The nanobody in this run covered a helix and a neighbouring strand on a DUF3906 family protein from Bacillales. The helix offered hydrophobic side chains among charged ones, while the strand offered backbone groups for hydrogen bonding.

Target sequence: MSKQEELFLYRVQVKEETKGTMYIVVLAPSDEKAFAFAEQELERHMIVTPKVKEWLLLEKRRVHSGSGYVIDPTETE

Starting nanobody: QVQLQESGGGSVQAGGSLKLSCAASGRLSSNRAMGWFRQAPGQDREFVATILWSGTRFYADSVKGRFTISRDNAKNTGYLQMNSLKPEDTAVYYCAAHPWSPDDDSTEDDYWGQGTQVTVSS

Structure prediction before any mutation:
């Protein structure tokens, strides 16, 4: 893209048939792009094509100095 | 050009159900997701749910388990079944149809409806 876009930091949850629950973090200018990027990142992560029926958008934050997420594996569902 | 028209909004008591419909005026390409967004007074527009042509569904965490998105590709219509409604679900709900691709540089436009009011009273 040739113009500046406001970016958001997204945290997405996915349950994949083989790997189980995973969390994906992406930067994107919109929710729709975030989901597309998250699918792409999951495909890059897995050796085989992922099988997912449903995704959850857990959180979206504006990007600025200090933006981030705590990833606490003891709080998994 | 495709136009989207929402219907099914209204007023309900907390715990109630509503089903929103979004009819497109023409055939949507298979690269378009259909989604629902909402905006409460004084708030930014918030993602609710999106469904791909393939049937893959995306939900905001706040509505998971209560809302179900679906689409009928032959009728160019999307649906949002809203159960166990809460006062915080009160908003104008917008239907949208968006190109779905991280690399899509096409000149294809997003399509948006005019919105339908949902009001949930306690």
């Amino acid at each position: 893209m040739s113009k500046q876009e406001e970016l958001f930091l997204y945290r997405v949850q996915v349950k994949e048939e083989t790997k189980g629950t995973m969390y994906i973090v992406v930067l994107a200018p919109s929710d729709e792009k975030a989901f597309a990027f998250a699918e792409q990142e999951l495909e890059r992560h897995m050796i085989v094509t992922p099988k997912v029926k449903e995704w959850l958008l857990l959180e979206k934050r504006r990007v600025h100095s200090g933006s981030g997420y705590v990833i606490d594996p003891t709080e998994t569902e | 050009q495709v136009q989207l028209q929402e219907s099914g909004g209204g007023s309900v008591q907390a715990g109630g159900s509503l089903k929103l419909s979004c009819a497109a005026s023409g055939r949507l390409s298979s690269n378009r997701a259909m989604g629902w967004f909402r905006q409460a007074p004084g708030q930014d527009r918030e993602f609710v749910a999106t469904i791909l042509w393939s049937g893959t569904r995306f939900y905001a965490d706040s509505v998971k388990g209560r809302f179900t998105i679906s689409r009928d590709n032959a009728k160019n219509t999307g649906y949002l079944q809203m159960n166990s409604l809460k006062p915080e679900d009160t908003a104008v709900y917008y239907c949208a149809a968006h190109p779905w691709s991280p690399d899509d540089d096409s000149t294809e436009d997003d399509y948006w409806g005019q919105g339908t009011q949902v009001t949930v009273s306690s």

Every structure, and every gain, loss or tie described here, was computed rather than measured. Residues are numbered sequentially along each chain, not by an antibody scheme.

At the start, the binder's CDR3 lay against the target helix, between Glu32 and Glu39. Binder residues Arg57, Tyr59 and Asp61 paired through their backbones with the target's Lys53, Trp55 and Leu57, while the binder's Phe47 and Phe58 reached both helix and strand. Each mutant carried one replacement and was compared with the incumbent, the best design up to that point.

## Mutant 1: Trp100→Ile

The takeaway for Trp100→Ile was that predicted binding deteriorated sharply. This CDR3 tryptophan had lain across the target's Glu32, Phe35, Ala36 and Glu39, hydrogen bonding to the last. With the smaller isoleucine, no reliable pose emerged, suggesting that the starting design depended on the indole's broad surface or its hydrogen bond.

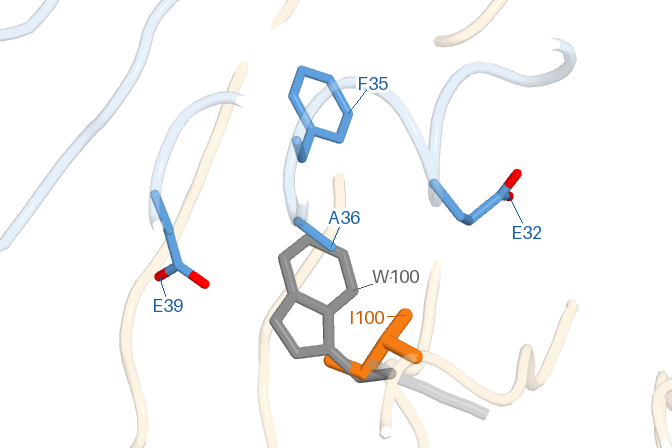
Trp100→Ile laid onto the incumbent's pose, with the old side chain in gray, the new in orange, and target Glu32, Phe35, Ala36 and Glu39 in blue. Here and below, any dashes link polar atoms that lie close in one sampled model; the text follows the consensus of the predictions, so the two can differ.

## Mutant 2: Tyr59→Asp

With Tyr59→Asp, predicted affinity was compromised. The CDR2 tyrosine had rested against target Glu54 while its backbone bonded to Trp55 and Leu57. The mutant could not be placed with confidence, plausibly because it brought one carboxylate up against another.

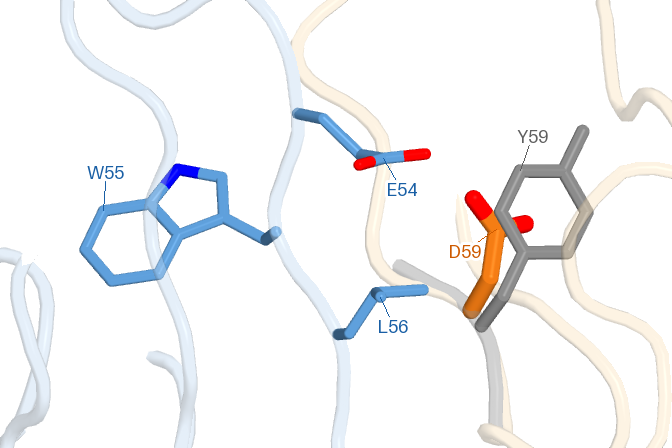
Tyr59→Asp beside target Glu54, Trp55 and Leu56.

## Mutant 3: Pro102→Ala

In modelled binding, Pro102→Ala was neither a gain nor a loss. Alanine kept this CDR3 position's contacts with target Ala36 and Phe37 and added Gln40. A small nonpolar group apparently sufficed, but the incumbent kept its proline.

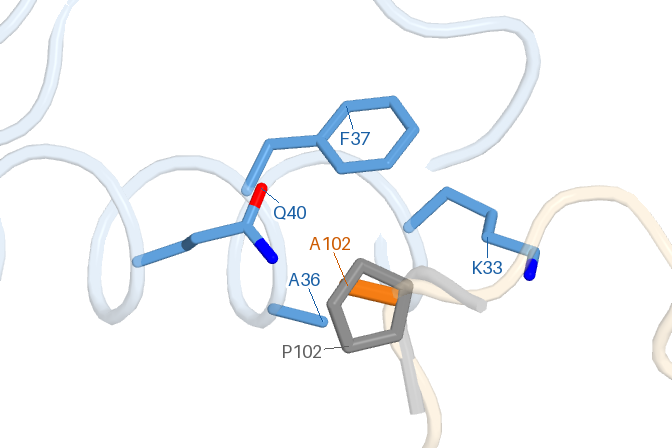
Pro102→Ala with target Lys33, Ala36, Phe37 and Gln40.

## Mutant 4: Leu52→Lys

For Leu52→Lys, predicted binding improved. The CDR2 leucine had only grazed target Glu39, whereas lysine lay along it and formed a salt bridge. The binder's Thr50 also came against target Phe35. A long, positive side chain seemed better matched to this acidic spot, and the mutant became the incumbent.

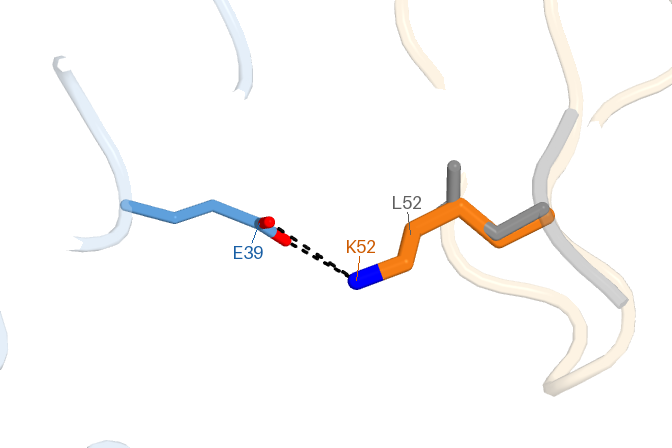
Leu52→Lys next to target Glu39.

## Mutant 5: Tyr59→Asp

Tried with Lys52 in place, Tyr59→Asp left predicted affinity badly compromised. Again no dependable pose replaced the tyrosine's contacts with the target strand. The salt bridge gained elsewhere evidently could not offset what was probably repulsion from target Glu54.

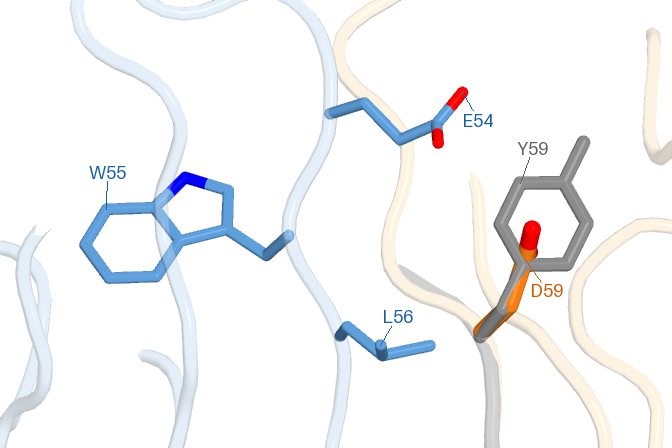
Tyr59→Asp laid onto the incumbent's pose, with target Glu54, Trp55 and Leu56.

## Mutant 6: Arg57→Ser

Arg57→Ser was a step backward in computed binding. Serine preserved this CDR2 position's backbone bonds to target Lys53 and Trp55, and even added a hydrogen bond to the Lys53 backbone. The contacts did not explain the decline, although removing a positive charge near target Glu54 may have contributed.

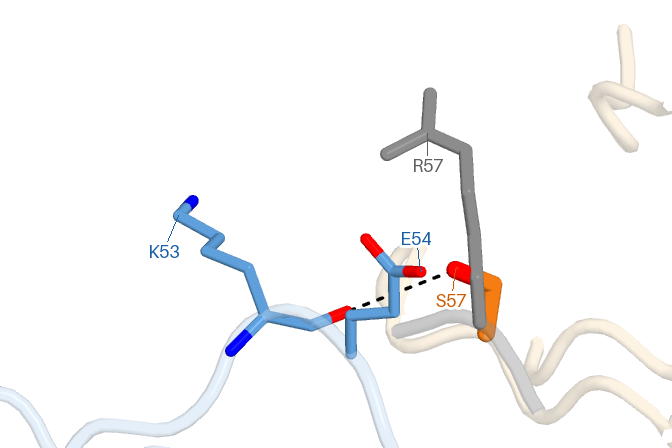
Arg57→Ser with target Lys53 and Glu54.

## Mutant 7: His98→Thr

The prediction for His98→Thr was that binding deteriorated. In CDR3, histidine had leaned on target Glu32. Threonine kept that contact and added a hydrogen bond, and the binder's Asp110 no longer sat close to the same glutamate. Both changes looked helpful, so the contacts left the loss unexplained.

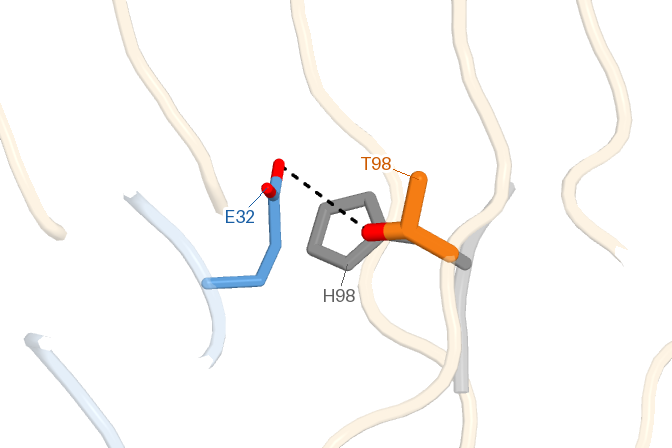
His98→Thr beside target Glu32.

## Mutant 8: Ser101→Asn

Predicted affinity was essentially unaltered by Ser101→Asn. This CDR3 residue bonded to target Lys33 through its backbone, which asparagine did equally well. Elsewhere, the salt bridge from binder Lys64 to target Glu54 disappeared at no evident net cost. Serine stayed.

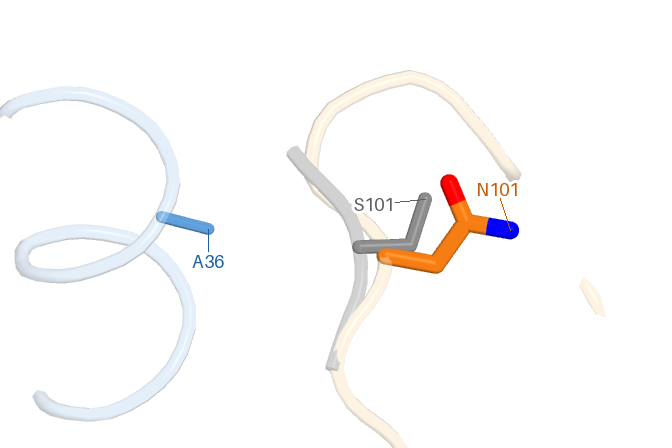
Ser101→Asn near target Ala36.

## Mutant 9: Tyr59→Lys

In predicted binding, Tyr59→Lys was an improvement over the incumbent. Lysine retained the backbone pairing with target Trp55 and Leu57, lay against Glu54 and Leu56, and formed a salt bridge with Glu54. The binder's Arg57 also bridged to that glutamate, while its Lys64 let go. Together with the aspartate mutants, this suggested that charge mattered more here than an aromatic ring. Lys59 was carried forward alongside Lys52.

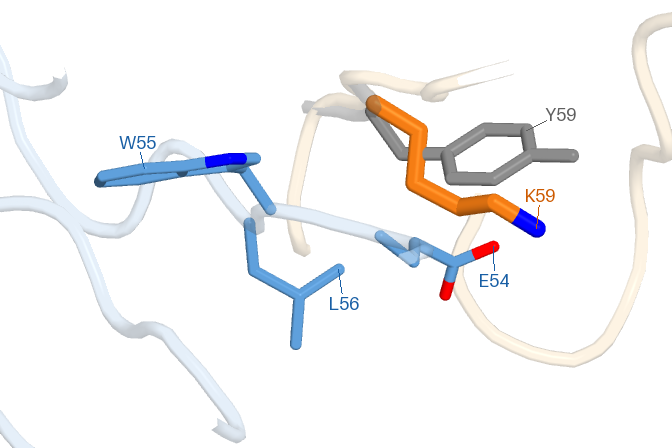
Tyr59→Lys with target Glu54, Trp55 and Leu56.

## Mutant 10: Phe58→Met

With Phe58→Met, modelled binding deteriorated steeply. The CDR2 ring had nestled among target Phe35, Glu39 and Trp55. Methionine kept both aromatic neighbours but traded Glu39 for Val12 and Leu57. The binder's Phe47 also lost target Phe35, and its Arg57 lost the bridge to Glu54. A flexible chain probably could not support this cluster as a rigid ring had.

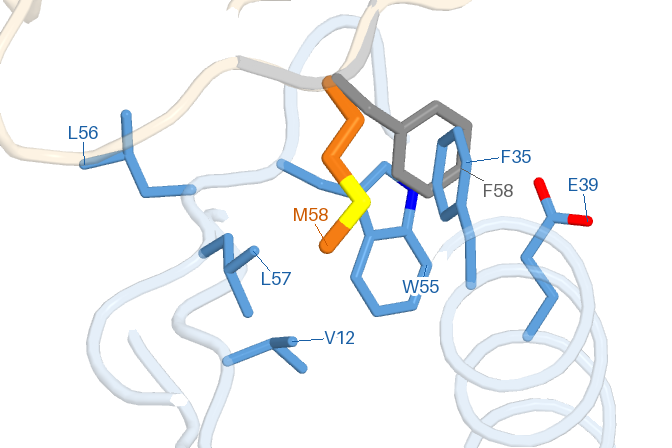
Phe58→Met among target Val12, Phe35, Glu39, Trp55, Leu56 and Leu57.

## Mutant 11: Phe58→Asn

Expected affinity was severely compromised by Phe58→Asn, and no credible pose was found. A short polar amide was presumably a poor substitute for a ring between the target's Phe35 and Trp55, offering little nonpolar surface and needing hydrogen-bond partners of its own.

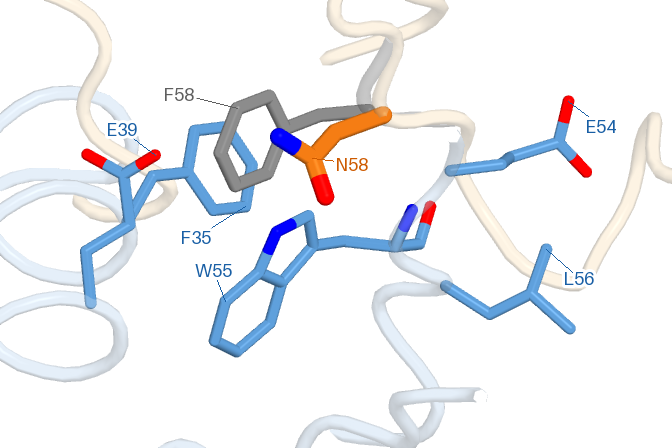
Phe58→Asn laid onto the incumbent's pose, with target Phe35, Glu39, Glu54, Trp55 and Leu56.

## Mutant 12: Trp100→Ile

Tried with Lys52 and Lys59 present, Trp100→Ile was a step forward in predicted binding. Isoleucine kept the contacts with target Phe35 and Ala36 but gave up Glu39, hydrogen bond included. The binder's Lys52 stopped lying along Glu39 yet held its salt bridge, and its Arg57 settled against target Glu54.

This replacement had been very costly in the starting design. Perhaps the lysines now anchored the complex well enough to make the indole dispensable, though neither was tested separately with isoleucine, and the contacts did not show why the smaller residue should be preferred. Ile100 joined the incumbent.

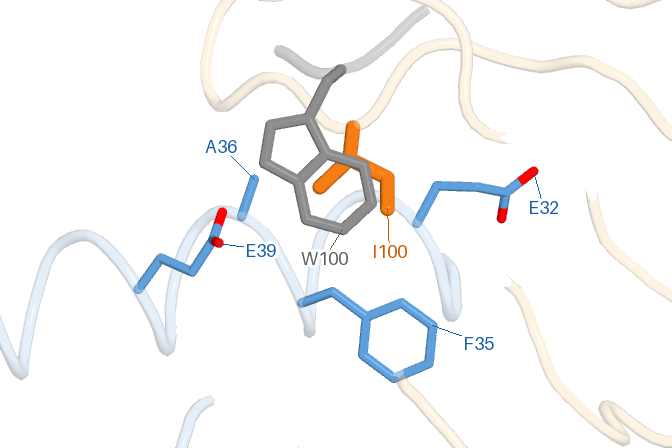
Trp100→Ile against target Glu32, Phe35, Ala36 and Glu39.

## Mutant 13: Pro99→Asp

For Pro99→Asp, computed binding deteriorated. Both residues merely brushed target Glu32, but next door in CDR3, Ile100 lost its hold on target Phe35 and Ala36. Proline may have been shaping the loop, and an added negative charge near Glu32 was unlikely to help.

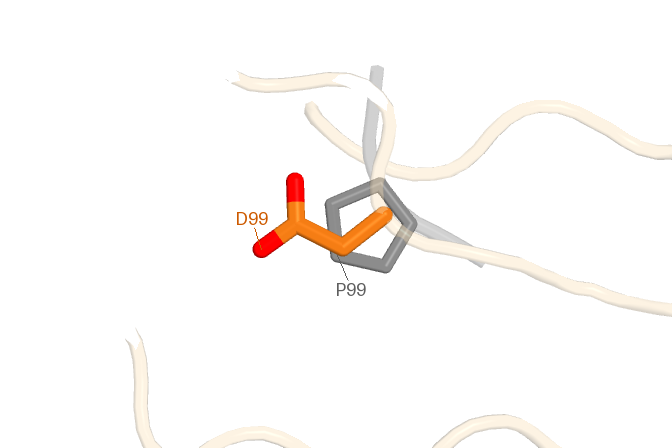
Pro99→Asp, with no target residue close enough to be drawn.

## Mutant 14: His98→Lys

His98→Lys left predicted affinity heavily compromised. Lysine kept histidine's contact with target Glu32 and added a salt bridge. However, the binder's Ile100 came away from target Phe35 and Ala36, and its framework Asp44 lost a bridge to target Arg62. The new charge pair seemed to come at the expense of the wider fit.

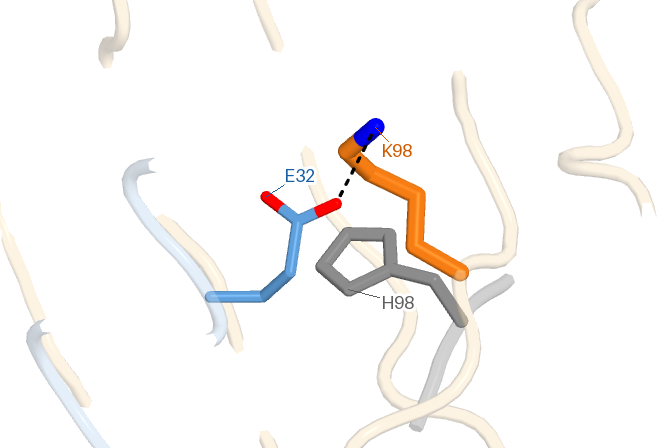
His98→Lys beside target Glu32.

## Mutant 15: Ser101→Gln

In modelled binding, Ser101→Gln fell behind the incumbent. Glutamine scarcely reached target Ala36, and the backbone bonds from binder positions 101 and 103 to target Lys33 both disappeared. Since asparagine had been tolerated earlier, the extra length may have unsettled the loop.

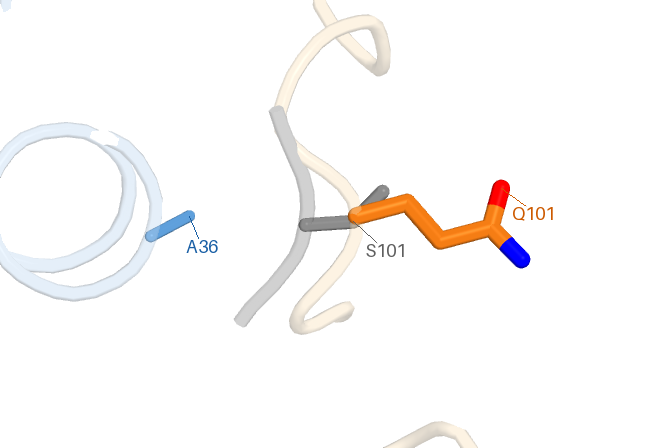
Ser101→Gln near target Ala36.

## Mutant 16: Thr56→Ile

Predicted binding held steady with Thr56→Ile. Either side chain at this CDR2 position only skimmed target Val52, Lys53 and Trp55, so the added hydrophobic surface probably had little to bury against. The binder's Arg57 stopped packing against target Glu54, and threonine was retained.

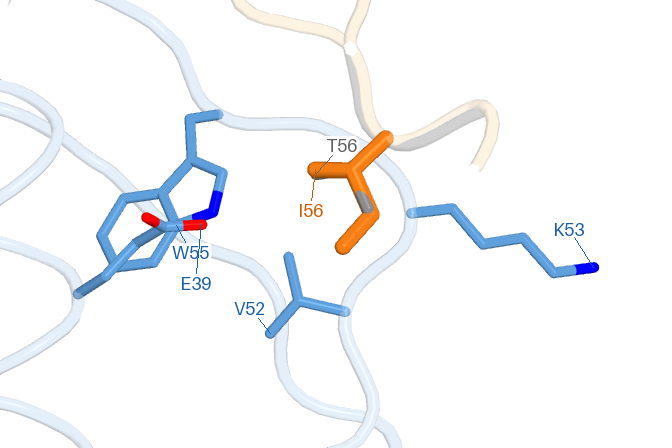
Thr56→Ile with target Glu39, Val52, Lys53 and Trp55.

## Mutant 17: Phe58→Leu

Computed affinity was greatly compromised by Phe58→Leu, which yielded no trustworthy pose. Leucine is hydrophobic but lacks the flat face that phenylalanine had presented among target Phe35, Glu39 and Trp55. As with methionine, nonpolar character alone appeared insufficient.

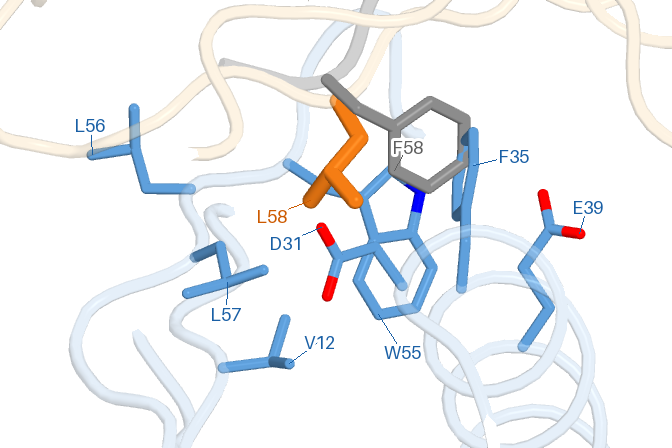
Phe58→Leu among target Val12, Asp31, Phe35, Glu39, Trp55, Leu56 and Leu57.

## Mutant 18: His98→Arg

His98→Arg was neither ahead of nor behind the incumbent in predicted binding. Like lysine, arginine lay against target Glu32 and formed a salt bridge, but this time the binder's Ile100 lost only Ala36 and kept Phe35. Binder Asp110 also moved clear of Glu32. The flat guanidinium may have mimicked histidine's ring better than lysine or threonine could. Histidine remained.

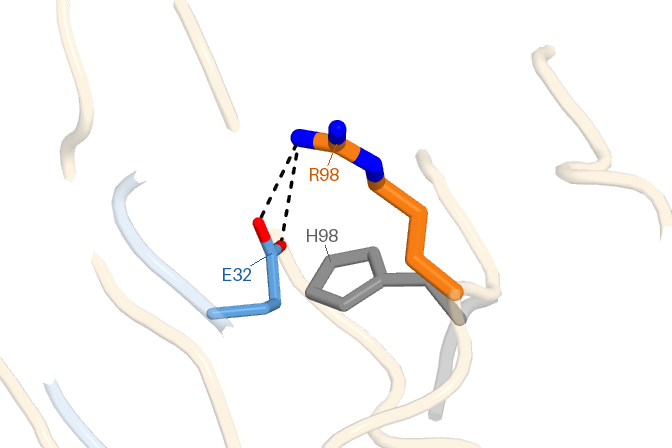
His98→Arg beside target Glu32.

## Mutant 19: Ser101→Asp

The takeaway for Ser101→Asp was a large fall in predicted binding. Aspartate made no persistent target contact, binder positions 101 and 103 lost their backbone bonds to target Lys33, and Ile100 left target Ala36. A new bridge from binder Lys64 to target Glu77 did not compensate. Because the similarly sized asparagine had been tolerated, negative charge beside this acidic helix was the likely problem.

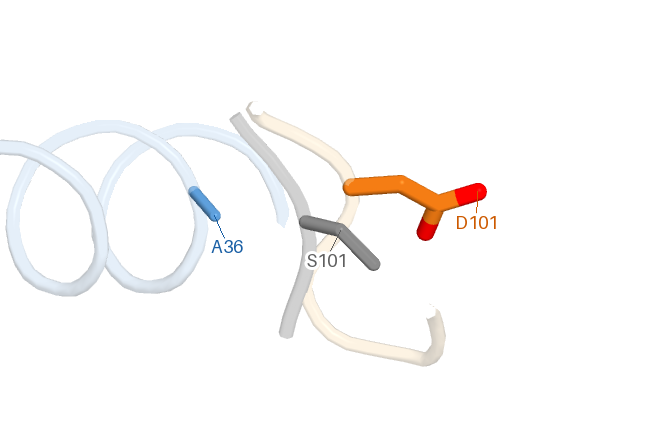
Ser101→Asp near target Ala36.

## The resulting design

The best design was mutant 12, combining Leu52→Lys, Tyr59→Lys and Trp100→Ile. It was predicted to bind far better than the starting nanobody, although its modelled interface was only moderately confident.

Final nanobody: QVQLQESGGGSVQAGGSLKLSCAASGRLSSNRAMGWFRQAPGQDREFVATIKWSGTRFKADSVKGRFTISRDNAKNTGYLQMNSLKPEDTAVYYCAAHPISPDDDSTEDDYWGQGTQVTVSS

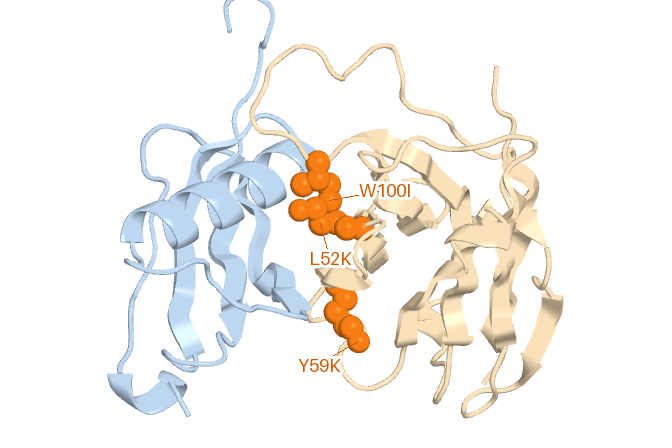
The whole final complex, with the target in pale blue, the binder in pale orange and the side chains that differ from the start as orange spheres.

## What this target wants

The predictions favored an aromatic core flanked by positive charges. Binder Phe58, lodged by target Phe35 and Trp55 with Phe47 alongside, tolerated none of the substitutes tried. Around it, the models preferred lysine at binder position 52 for target Glu39, and lysine at 59 and arginine at 57 for target Glu54. They also retained the backbone pairing of binder positions 57, 59 and 61 with the target strand.

In CDR3, they favored a loop that kept a hydrophobic residue at 100 against target Phe35 and Ala36, and its backbone bonded to target Lys33. That meant histidine or arginine at 98, proline at 99, and a small neutral residue at 101. Isoleucine beat tryptophan at 100 only once both lysines were present, while positions 56 and 102 accepted the modest changes tried.

The predictions argued against aspartate at binder positions 59, 99 and 101, against glutamine at 101, and against giving up the ring at 58. They also cautioned against valuing a new hydrogen bond or salt bridge on its own, since it was worth little when the surrounding packing came apart.